Sequence changes in a minibinder against a flavin reductase-like protein

The site on this Lachnospiraceae flavin reductase-like domain-containing protein poses a mixed chemical problem: strand edges need backbone hydrogen bonds, hydrophobic patches need cover, and charged side chains need partners or water. The starting 71-residue minibinder spans it with extended strands, loops and a helix. All structures and binding outcomes here are computational predictions, and none comes from an experiment.

Target sequence: MCSDPAMVSISVRPERFSHQLIAESGEFAINLTTEALVRKADEAGVRSGRDCNKWELLGLTEEKASKIKAPLVKESPVNLECRVTERIPLGTHDLFLAEVLAVDVDKSLMDEKGKFCLEKAKLVAYSHGEYYALGALLGTYGYSVRKKG

Starting binder: GHFVQLYALVVSYDEDDEDDNGQKKGYIDLIPVRIVSVPPVPVRIKDREKNKVEERRASLRRRLSLLLALQ

Structure prediction before any mutation:
């Protein structure tokens, strides 16, 4: 129980340049996409290949990570520092399973009591070629039957 | 397949490509991601304006449940 790591997975087409880099290094950083970042994120996904300096092109800033050699995107308020544990070929995509070594959270997402308020990040979801803003926090599991006070 | 996905800026690096200070140059891509499990993990709280970091070991389970629901 206490030895189980935090885990993520990413799905990567083998022909993408990032696939080679992740497979060889065994490390990557996940930087959550916000409404403020979504246009830059879309452009990052559209531009392929190694010949483009996306940091300059997109006006994004590298930030040193604590547990991995990959830099973080400074402008993202939530970063996950990851180490690959397994690569599973699935045909059109490979699945990389990874341990989360650290989570970096911008102080602006913490409230006065030190509570982490992910809803303040204004995260973005993707569906069928479209990007959607996530709405407000509506409740927690069980809130429909929980008695007040 | 999933119809609603969490896409993130995923940064990787080439083992052989470093700047003058020995830091790896990052390569940015947009990739679908999935949170699989969320046991306690080091959490670094960054004050980027003051360049300060507070670290604690915490479970983010409840806070990351939004990301799990997108999957």
């Amino acid at each position: 129980m206490c030895s189980d790591p935090a885990m993520v997975s990413i799905s990567v087409r083998p022909e993408r340049f990032s696939h080679q880099l992740i497979a060889e290094s065994g490390e990557f950083a996940i930087n959550l996409t916000t409404e403020a970042l979504v246009r830059k994120a879309d452009e990052a996904g559209v531009r392929s290949g190694r010949d483009c300096n996306k940091w300059e092109l997109l006006g994004l800033t590298e930030e040193k990570a604590s547990k991995i050699k990959a830099p973080l995107v400074k402008e993202s308020p939530v970063n996950l520092e990851c180490r690959v544990t397994e690569r599973i070929p699935l045909g059109t995509h490979d699945l990389f399973l990874a341990e989360v070594l650290a989570v970096d959270v911008d102080k602006s997402l913490m409230d006065e009591k030190g509570k982490f308020c992910l809803e303040k990040a204004k995260l973005v979801a993707y569906s069928h070629g479209e990007y959607y803003a996530l709405g407000a926090l509506l409740g927690t599991y069980g809130y429909s039957v929980r008695k007040k006070g | 397949g999933h119809f609603v996905q969490l896409y993130a800026l995923v940064v990787s690096y080439d083992e052989d490509d470093e700047d003058d200070n020995g830091q790896k140059k990052g390569y940015i891509d947009l990739i679908p991601v999935r949170i699989v499990s969320v046991p306690p993990v080091p959490v670094r709280i960054k004050d980027r304006e003051k360049n300060k970091v507070e670290e604690r070991r915490a479970s983010l389970r409840r806070r990351l449940s939004l990301l799990l629901a997108l999957q």

Each candidate is made from, and compared with, the best design so far, called the parent. Mutations are always in the binder, and target residues are labelled as such.

1. L30->Y alters a second-strand leucine resting on target A41 and G45, and L66->Y a helix leucine grazing target L134. Predicted affinity is about the same, and the parent stays. Y30 meets target T33, A41 and Y131, and Y66 meets target L118 and L134, suggesting that both sites have room for rings without needing them.

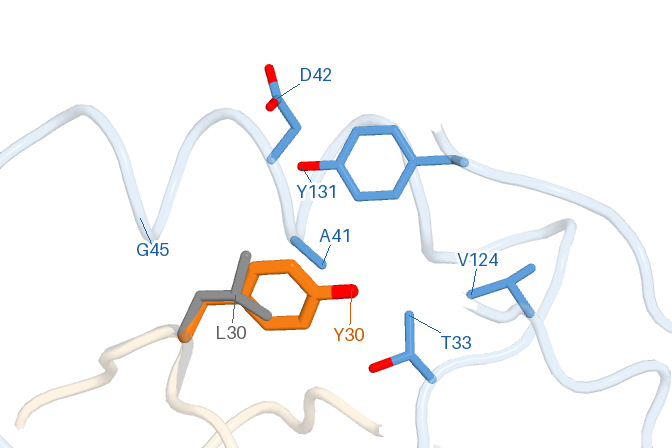
L30->Y near target T33, A41 and Y131, with the old side chain gray, the new one orange and target residues blue. Each close-up shows one of several predicted models, with close polar atoms joined by dashes; the text follows the consensus of the predictions, so the two can differ.

2. P39->G replaces a loop proline lying against target P5 and A6, while L66->F replaces the leucine near target L134. The candidate is predicted to bind better and becomes the parent. Neither new residue makes firm contact, but binder V36 gains target S9 and binder V41 gains target A102. A more flexible loop may let the flanking strands settle, although neither mutation is tested alone.

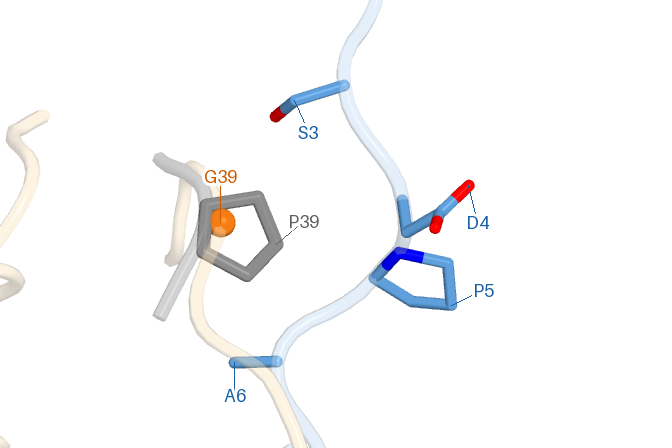
P39->G beside target D4, P5 and A6.

3. I28->D and L30->V change the second strand, where I28 lies against target K54 and W55, and L30 against target A41. Predicted affinity is far lower, and both are discarded. Neither position holds a steady contact, and the backbone hydrogen bond to target K54 disappears. Placing a charge at a hydrophobic contact while shortening a nearby side chain plausibly dislodges the strand.

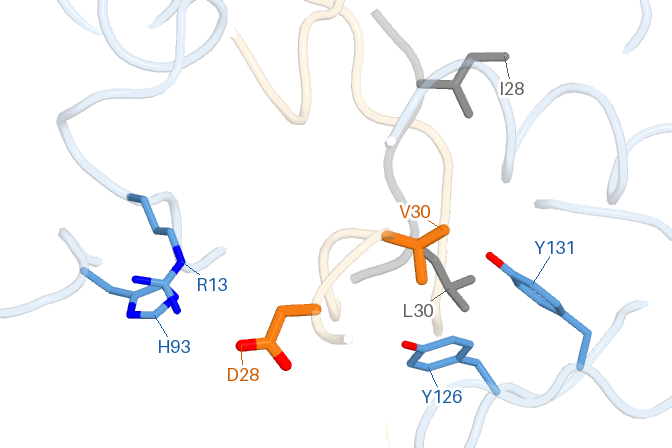
I28->D and L30->V, with the old binder overlaid on the new pose, near target R13, H93, Y126 and Y131.

4. F3->M changes a loop residue touching target S127 and H128, and L67->T a helix residue against target L118. Predicted binding is essentially unchanged, so neither is kept. M3 retains the backbone hydrogen bond to target S127, while T67 loses its packing, which appears dispensable here.

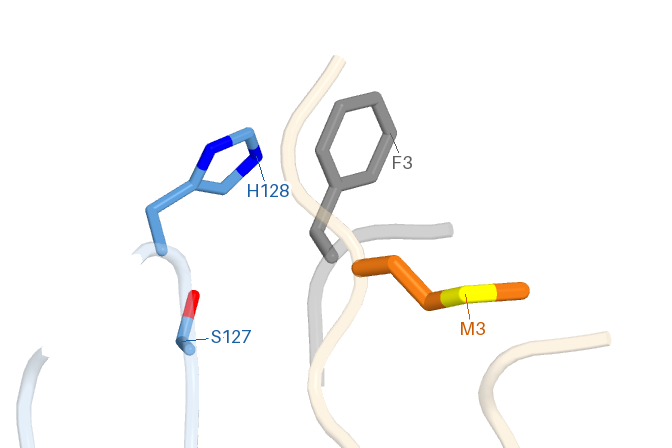
F3->M beside target S127 and H128.

5. I45->V trims a third-strand contact with target K107 and M110, and L70->A trims a helix contact with target L134. The candidate is expected to bind about as well as the parent, which stays. V45 reaches both original partners, whereas A70 has none, suggesting that position 70 contributes little.

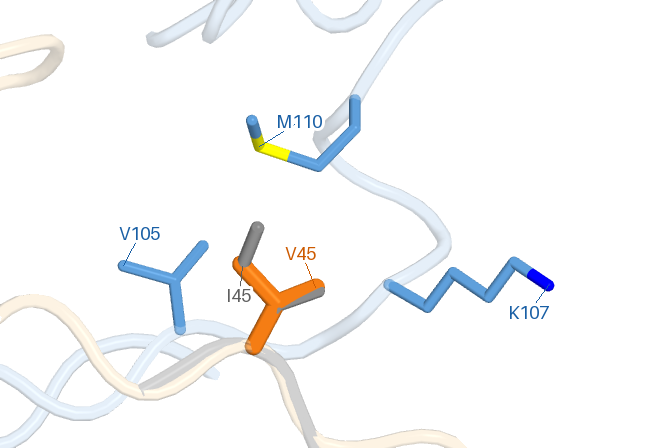
I45->V among target V105, K107 and M110.

6. V11->L and S12->M enlarge first-strand neighbours, the former touching target W55 and P71, the latter target L21 and I22. The pair is predicted to diminish binding greatly and is dropped. L11 adds target L72 and V73, and M12 adds target S18, but binder Y13 loses target S25 and E27. The extra bulk may push the following loop away.

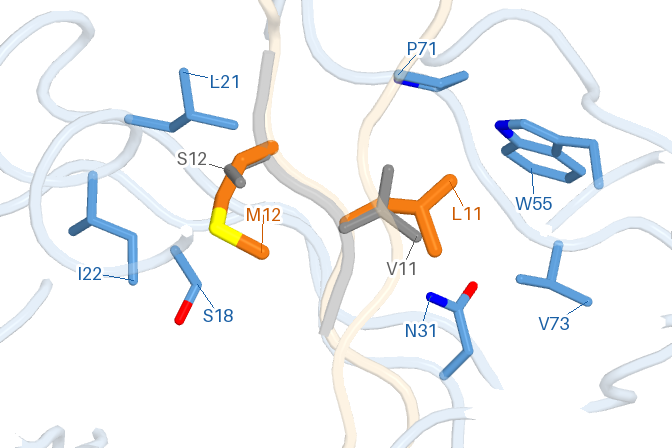
V11->L and S12->M among target L21, I22, W55 and P71.

7. F3->N removes the ring beside target H128, and L9->I alters a first-strand residue that touches target A41 and pairs with the backbone of target N31. Predicted affinity holds level, and the parent remains. I9 preserves those contacts and N3 still bonds to target S127, probably because these hydrogen bonds use the binder's backbone.

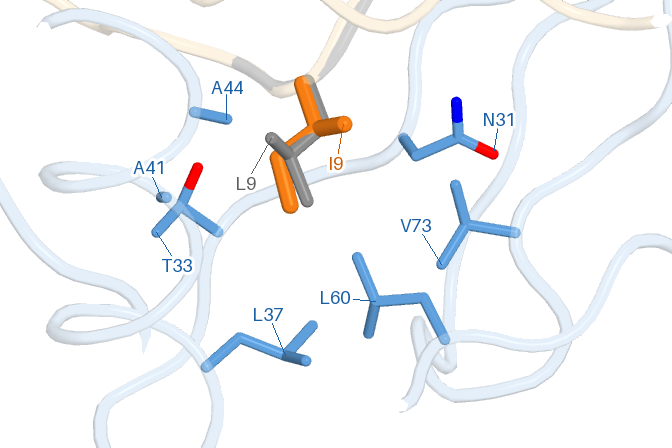
L9->I near target N31, L37 and A41.

8. A8->Q extends a first-strand alanine that only skims target I30 through T33. P42->L replaces a third-strand proline paired with the backbone of target V103. The candidate is expected to be a stronger binder, and both mutations carry forward. Q8 lies against target I30 and L32 and hydrogen-bonds to target T33, while L42 keeps the pairing and adds target A102. Either could help by adding side-chain contact along an already paired strand.

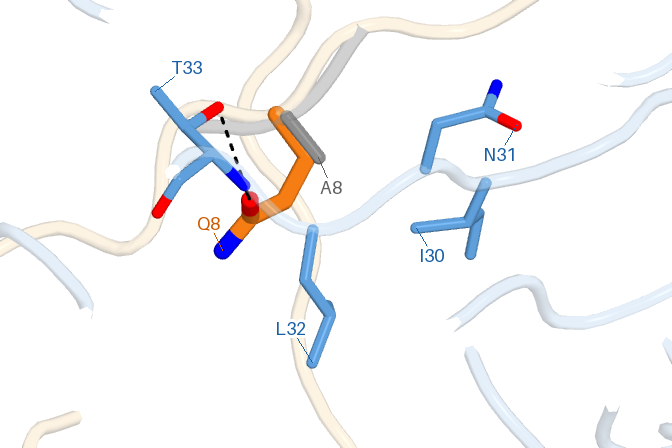
A8->Q alongside target I30, L32 and T33.

9. F3->Y changes a residue now without a stable partner, and L9->N makes the contact with target A41 polar. Modelled binding is similar, and neither is adopted. Y3 stays free, while N9 keeps the strand pairing and hydrogen-bonds to the backbone of target A41, perhaps offsetting the cost of taking an amide out of water.

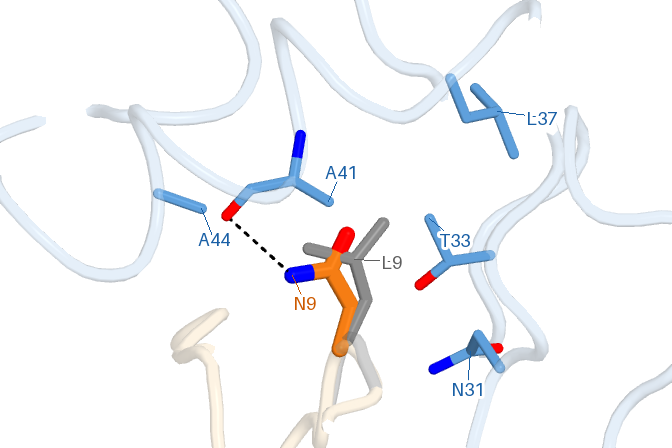
L9->N near target N31, A41 and A44.

10. Y27->P replaces a second-strand tyrosine touching target F17, S18, L21, G49 and K54. V36->A shortens a valine lying along target M7, V8 and S9. The candidate is predicted to bind far worse and is set aside. P27 retains only target F17 and L21, forfeiting a hydrogen bond to target G49, and A36 loses target S9. Reduced packing and proline's constrained backbone are both plausible causes.

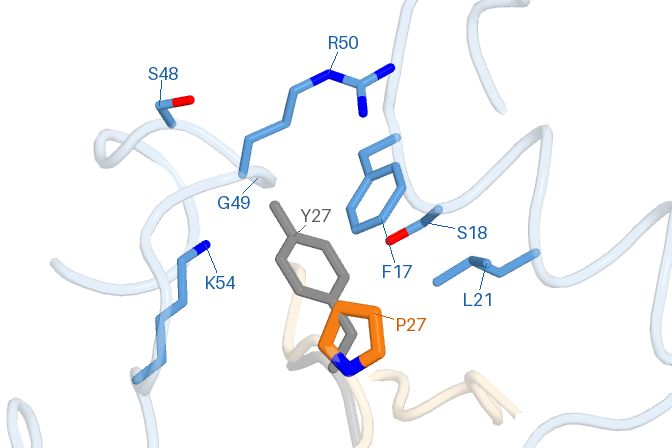
Y27->P among target F17, L21, G49 and K54.

11. V11->L, at target W55 and P71, now accompanies R48->N, in a loop that forms salt bridges with target E63 and D106. Predicted affinity is lower, so the parent stands. L11 adds target V73, while N48 offers just a hydrogen bond to target D106. Lost charge pairing may be responsible, though leucine at position 11 is also suspect, given candidate 6.

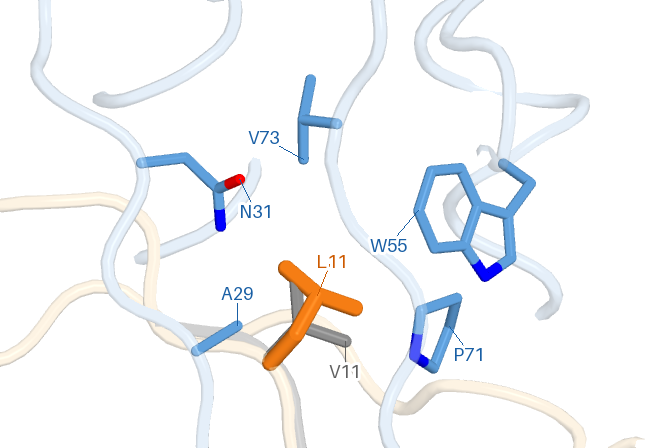
V11->L near target W55, P71 and V73.

12. K24->A shortens a loop lysine against target K69. R44->L replaces a third-strand arginine that touches target S66 and forms a salt bridge with target D104. The candidate is expected to be a weaker binder and is not retained. A24 makes only glancing contact, and L44 keeps its backbone pairing and touches target A102 and D104. Hydrophobic packing may be a poor substitute for the salt bridge, but the mutations' effects cannot be separated.

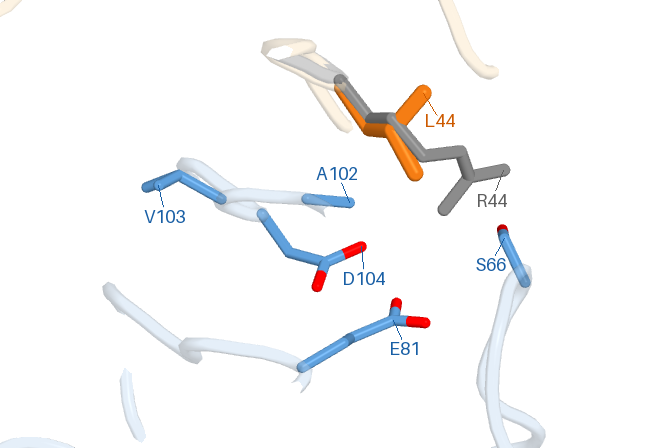
R44->L near target S66, A102 and D104.

13. R62->D and R63->V replace helix arginines, the first without a steady partner, the second touching target F116 and bonding to its backbone. The pair is predicted to boost binding and enters the parent. V63 rests on target F116, D62 brushes it, and binder V43 now reaches it too. Reduced positive charge near target K115, or snugger packing around the target F116 ring, could explain the joint gain.

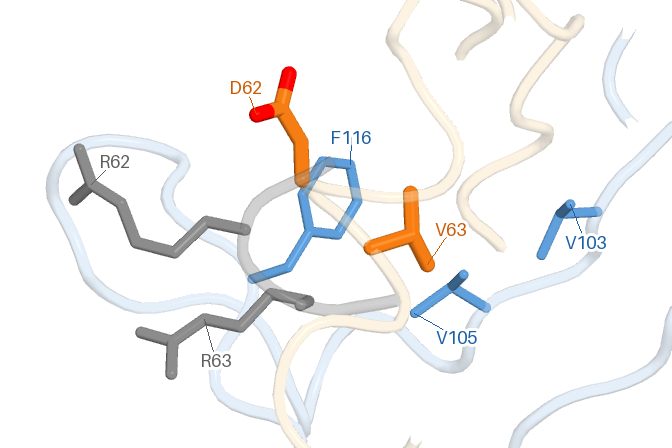
R62->D and R63->V, with the old binder overlaid on the new pose, near target V103, V105 and F116.

14. H2->T changes a loop residue with no lasting contact, and S12->Y enlarges the serine against target L21 and I22. Predicted affinity is comparable, and the parent is kept. Y12 adds target F17 and S18, while binder D29 trades target R16 and S18 for target K54, so gains and losses may cancel. Bulk at position 12 alone therefore seems unlikely to explain candidate 6.

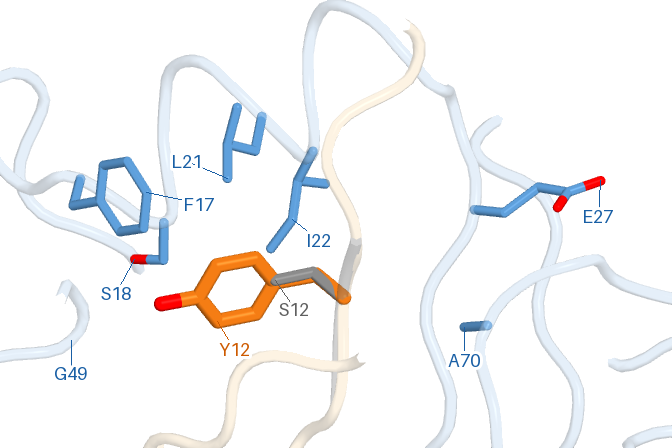
S12->Y among target F17, S18, L21 and I22.

15. F3->Y, whose backbone site again bonds to target S127, is paired with L9->V, at target N31 and A41. Predicted binding scarcely moves, and neither carries forward. Y3 loses the bond, while V9 keeps both partners, suggesting that strand pairing matters more than side-chain shape at position 9.

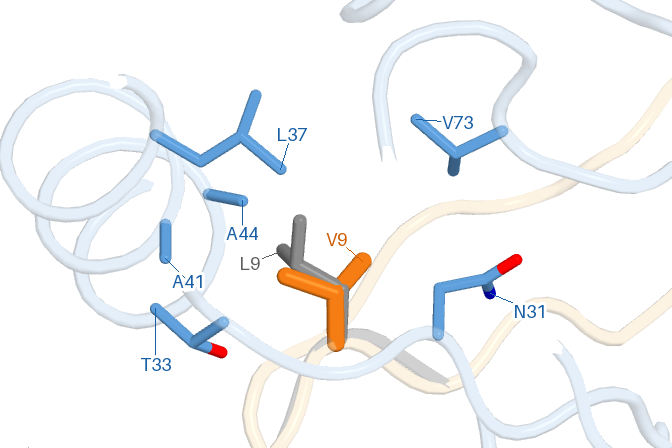
L9->V near target N31, L37 and A41.

16. F3->Y, beside target S127, comes with E15->S, in a loop touching target S25. The candidate is predicted to bind much like the parent, which remains. Y3 keeps the backbone bond this time, and S15 only grazes target E24 and S25, implying that the glutamate's contact is minor.

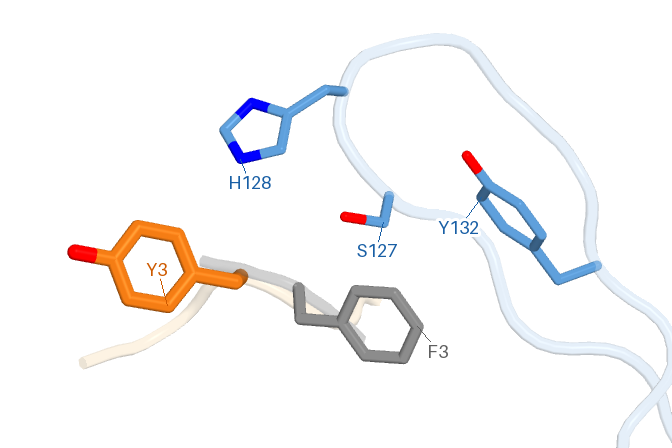
F3->Y near target S127, H128 and Y132.

17. D29->Q neutralizes a second-strand aspartate that forms a salt bridge with target R16 and a hydrogen bond with target S18. R34->V changes a residue paired with the backbone of target S9. Computed affinity is about equal, and both are left out. V34 keeps the pairing, but Q29 loses both bonds. The contacts do not explain why this loss is tolerated.

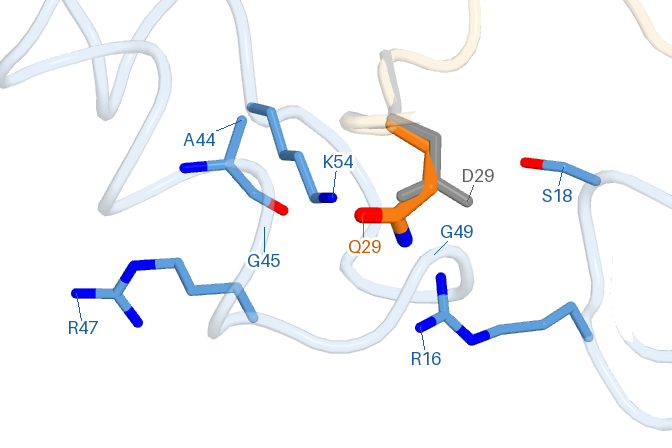
D29->Q near target R16, S18 and K54.

18. L60->F and F66->M alter helix residues, the first against target A6, the second against target L118 and L134. Predicted affinity shows no clear change, and the parent stays. F60 adds target V8, L80, V100 and V103, and M66 adds target E119. The wider contact brings no evident benefit, for reasons the contacts leave open.

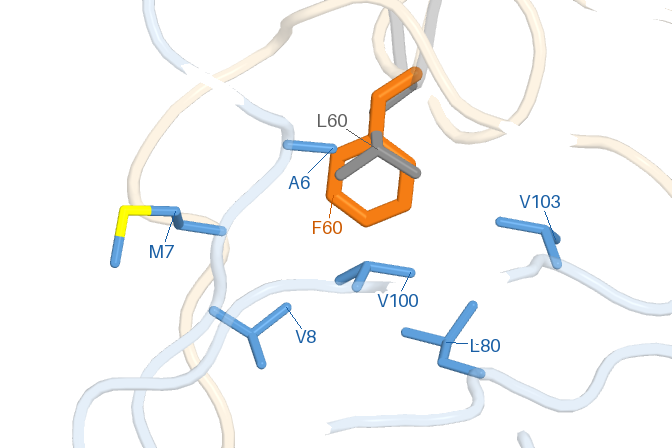
L60->F among target A6, V8, L80, V100 and V103.

The best design is candidate 13, which carries A8->Q, P39->G, P42->L, R62->D, R63->V and L66->F. It is predicted to bind far better than the starting design, and its interface is modelled with confidence.

Final binder: GHFVQLYQLVVSYDEDDEDDNGQKKGYIDLIPVRIVSVGPVLVRIKDREKNKVEERRASLRDVLSFLLALQ

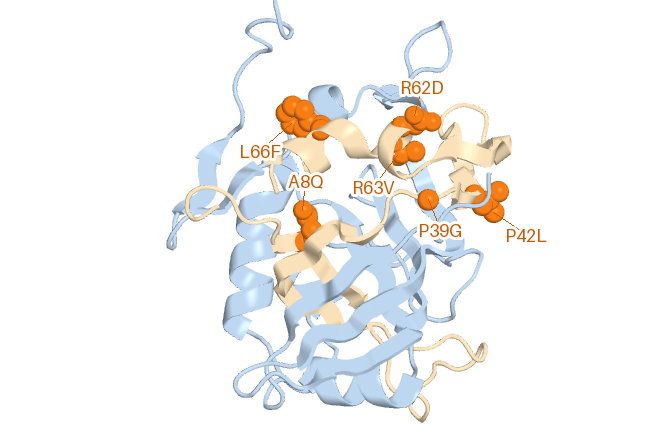
The final complex, with the target pale blue, the binder pale orange and side chains that differ from the start as orange spheres.

The predictions favor a binder whose backbone pairs along the target's strands, notably at binder positions 9, 11, 32, 34, 36, 42, 44 and 46. On that framework they favor a compact valine at 11, tyrosine at 27, hydrophobic residues at 28, 30 and 36, and arginines at 44 and 48 facing target D104, E63 and D106. Predicted gains come with glutamine at 8 plus leucine at 42, glycine at 39 plus phenylalanine at 66, and aspartate at 62 plus valine at 63. Because mutations come in pairs, each individual preference is an inference.

Binder positions 3 and 9 accept varied side chains, and larger rings at 12, 30 or 60 add contact without a predicted gain. The changes to avoid, on these predictions, are shortening or charging the second strand's hydrophobic contacts, placing proline at 27, enlarging position 11, and removing the arginines that face the target's acidic patch.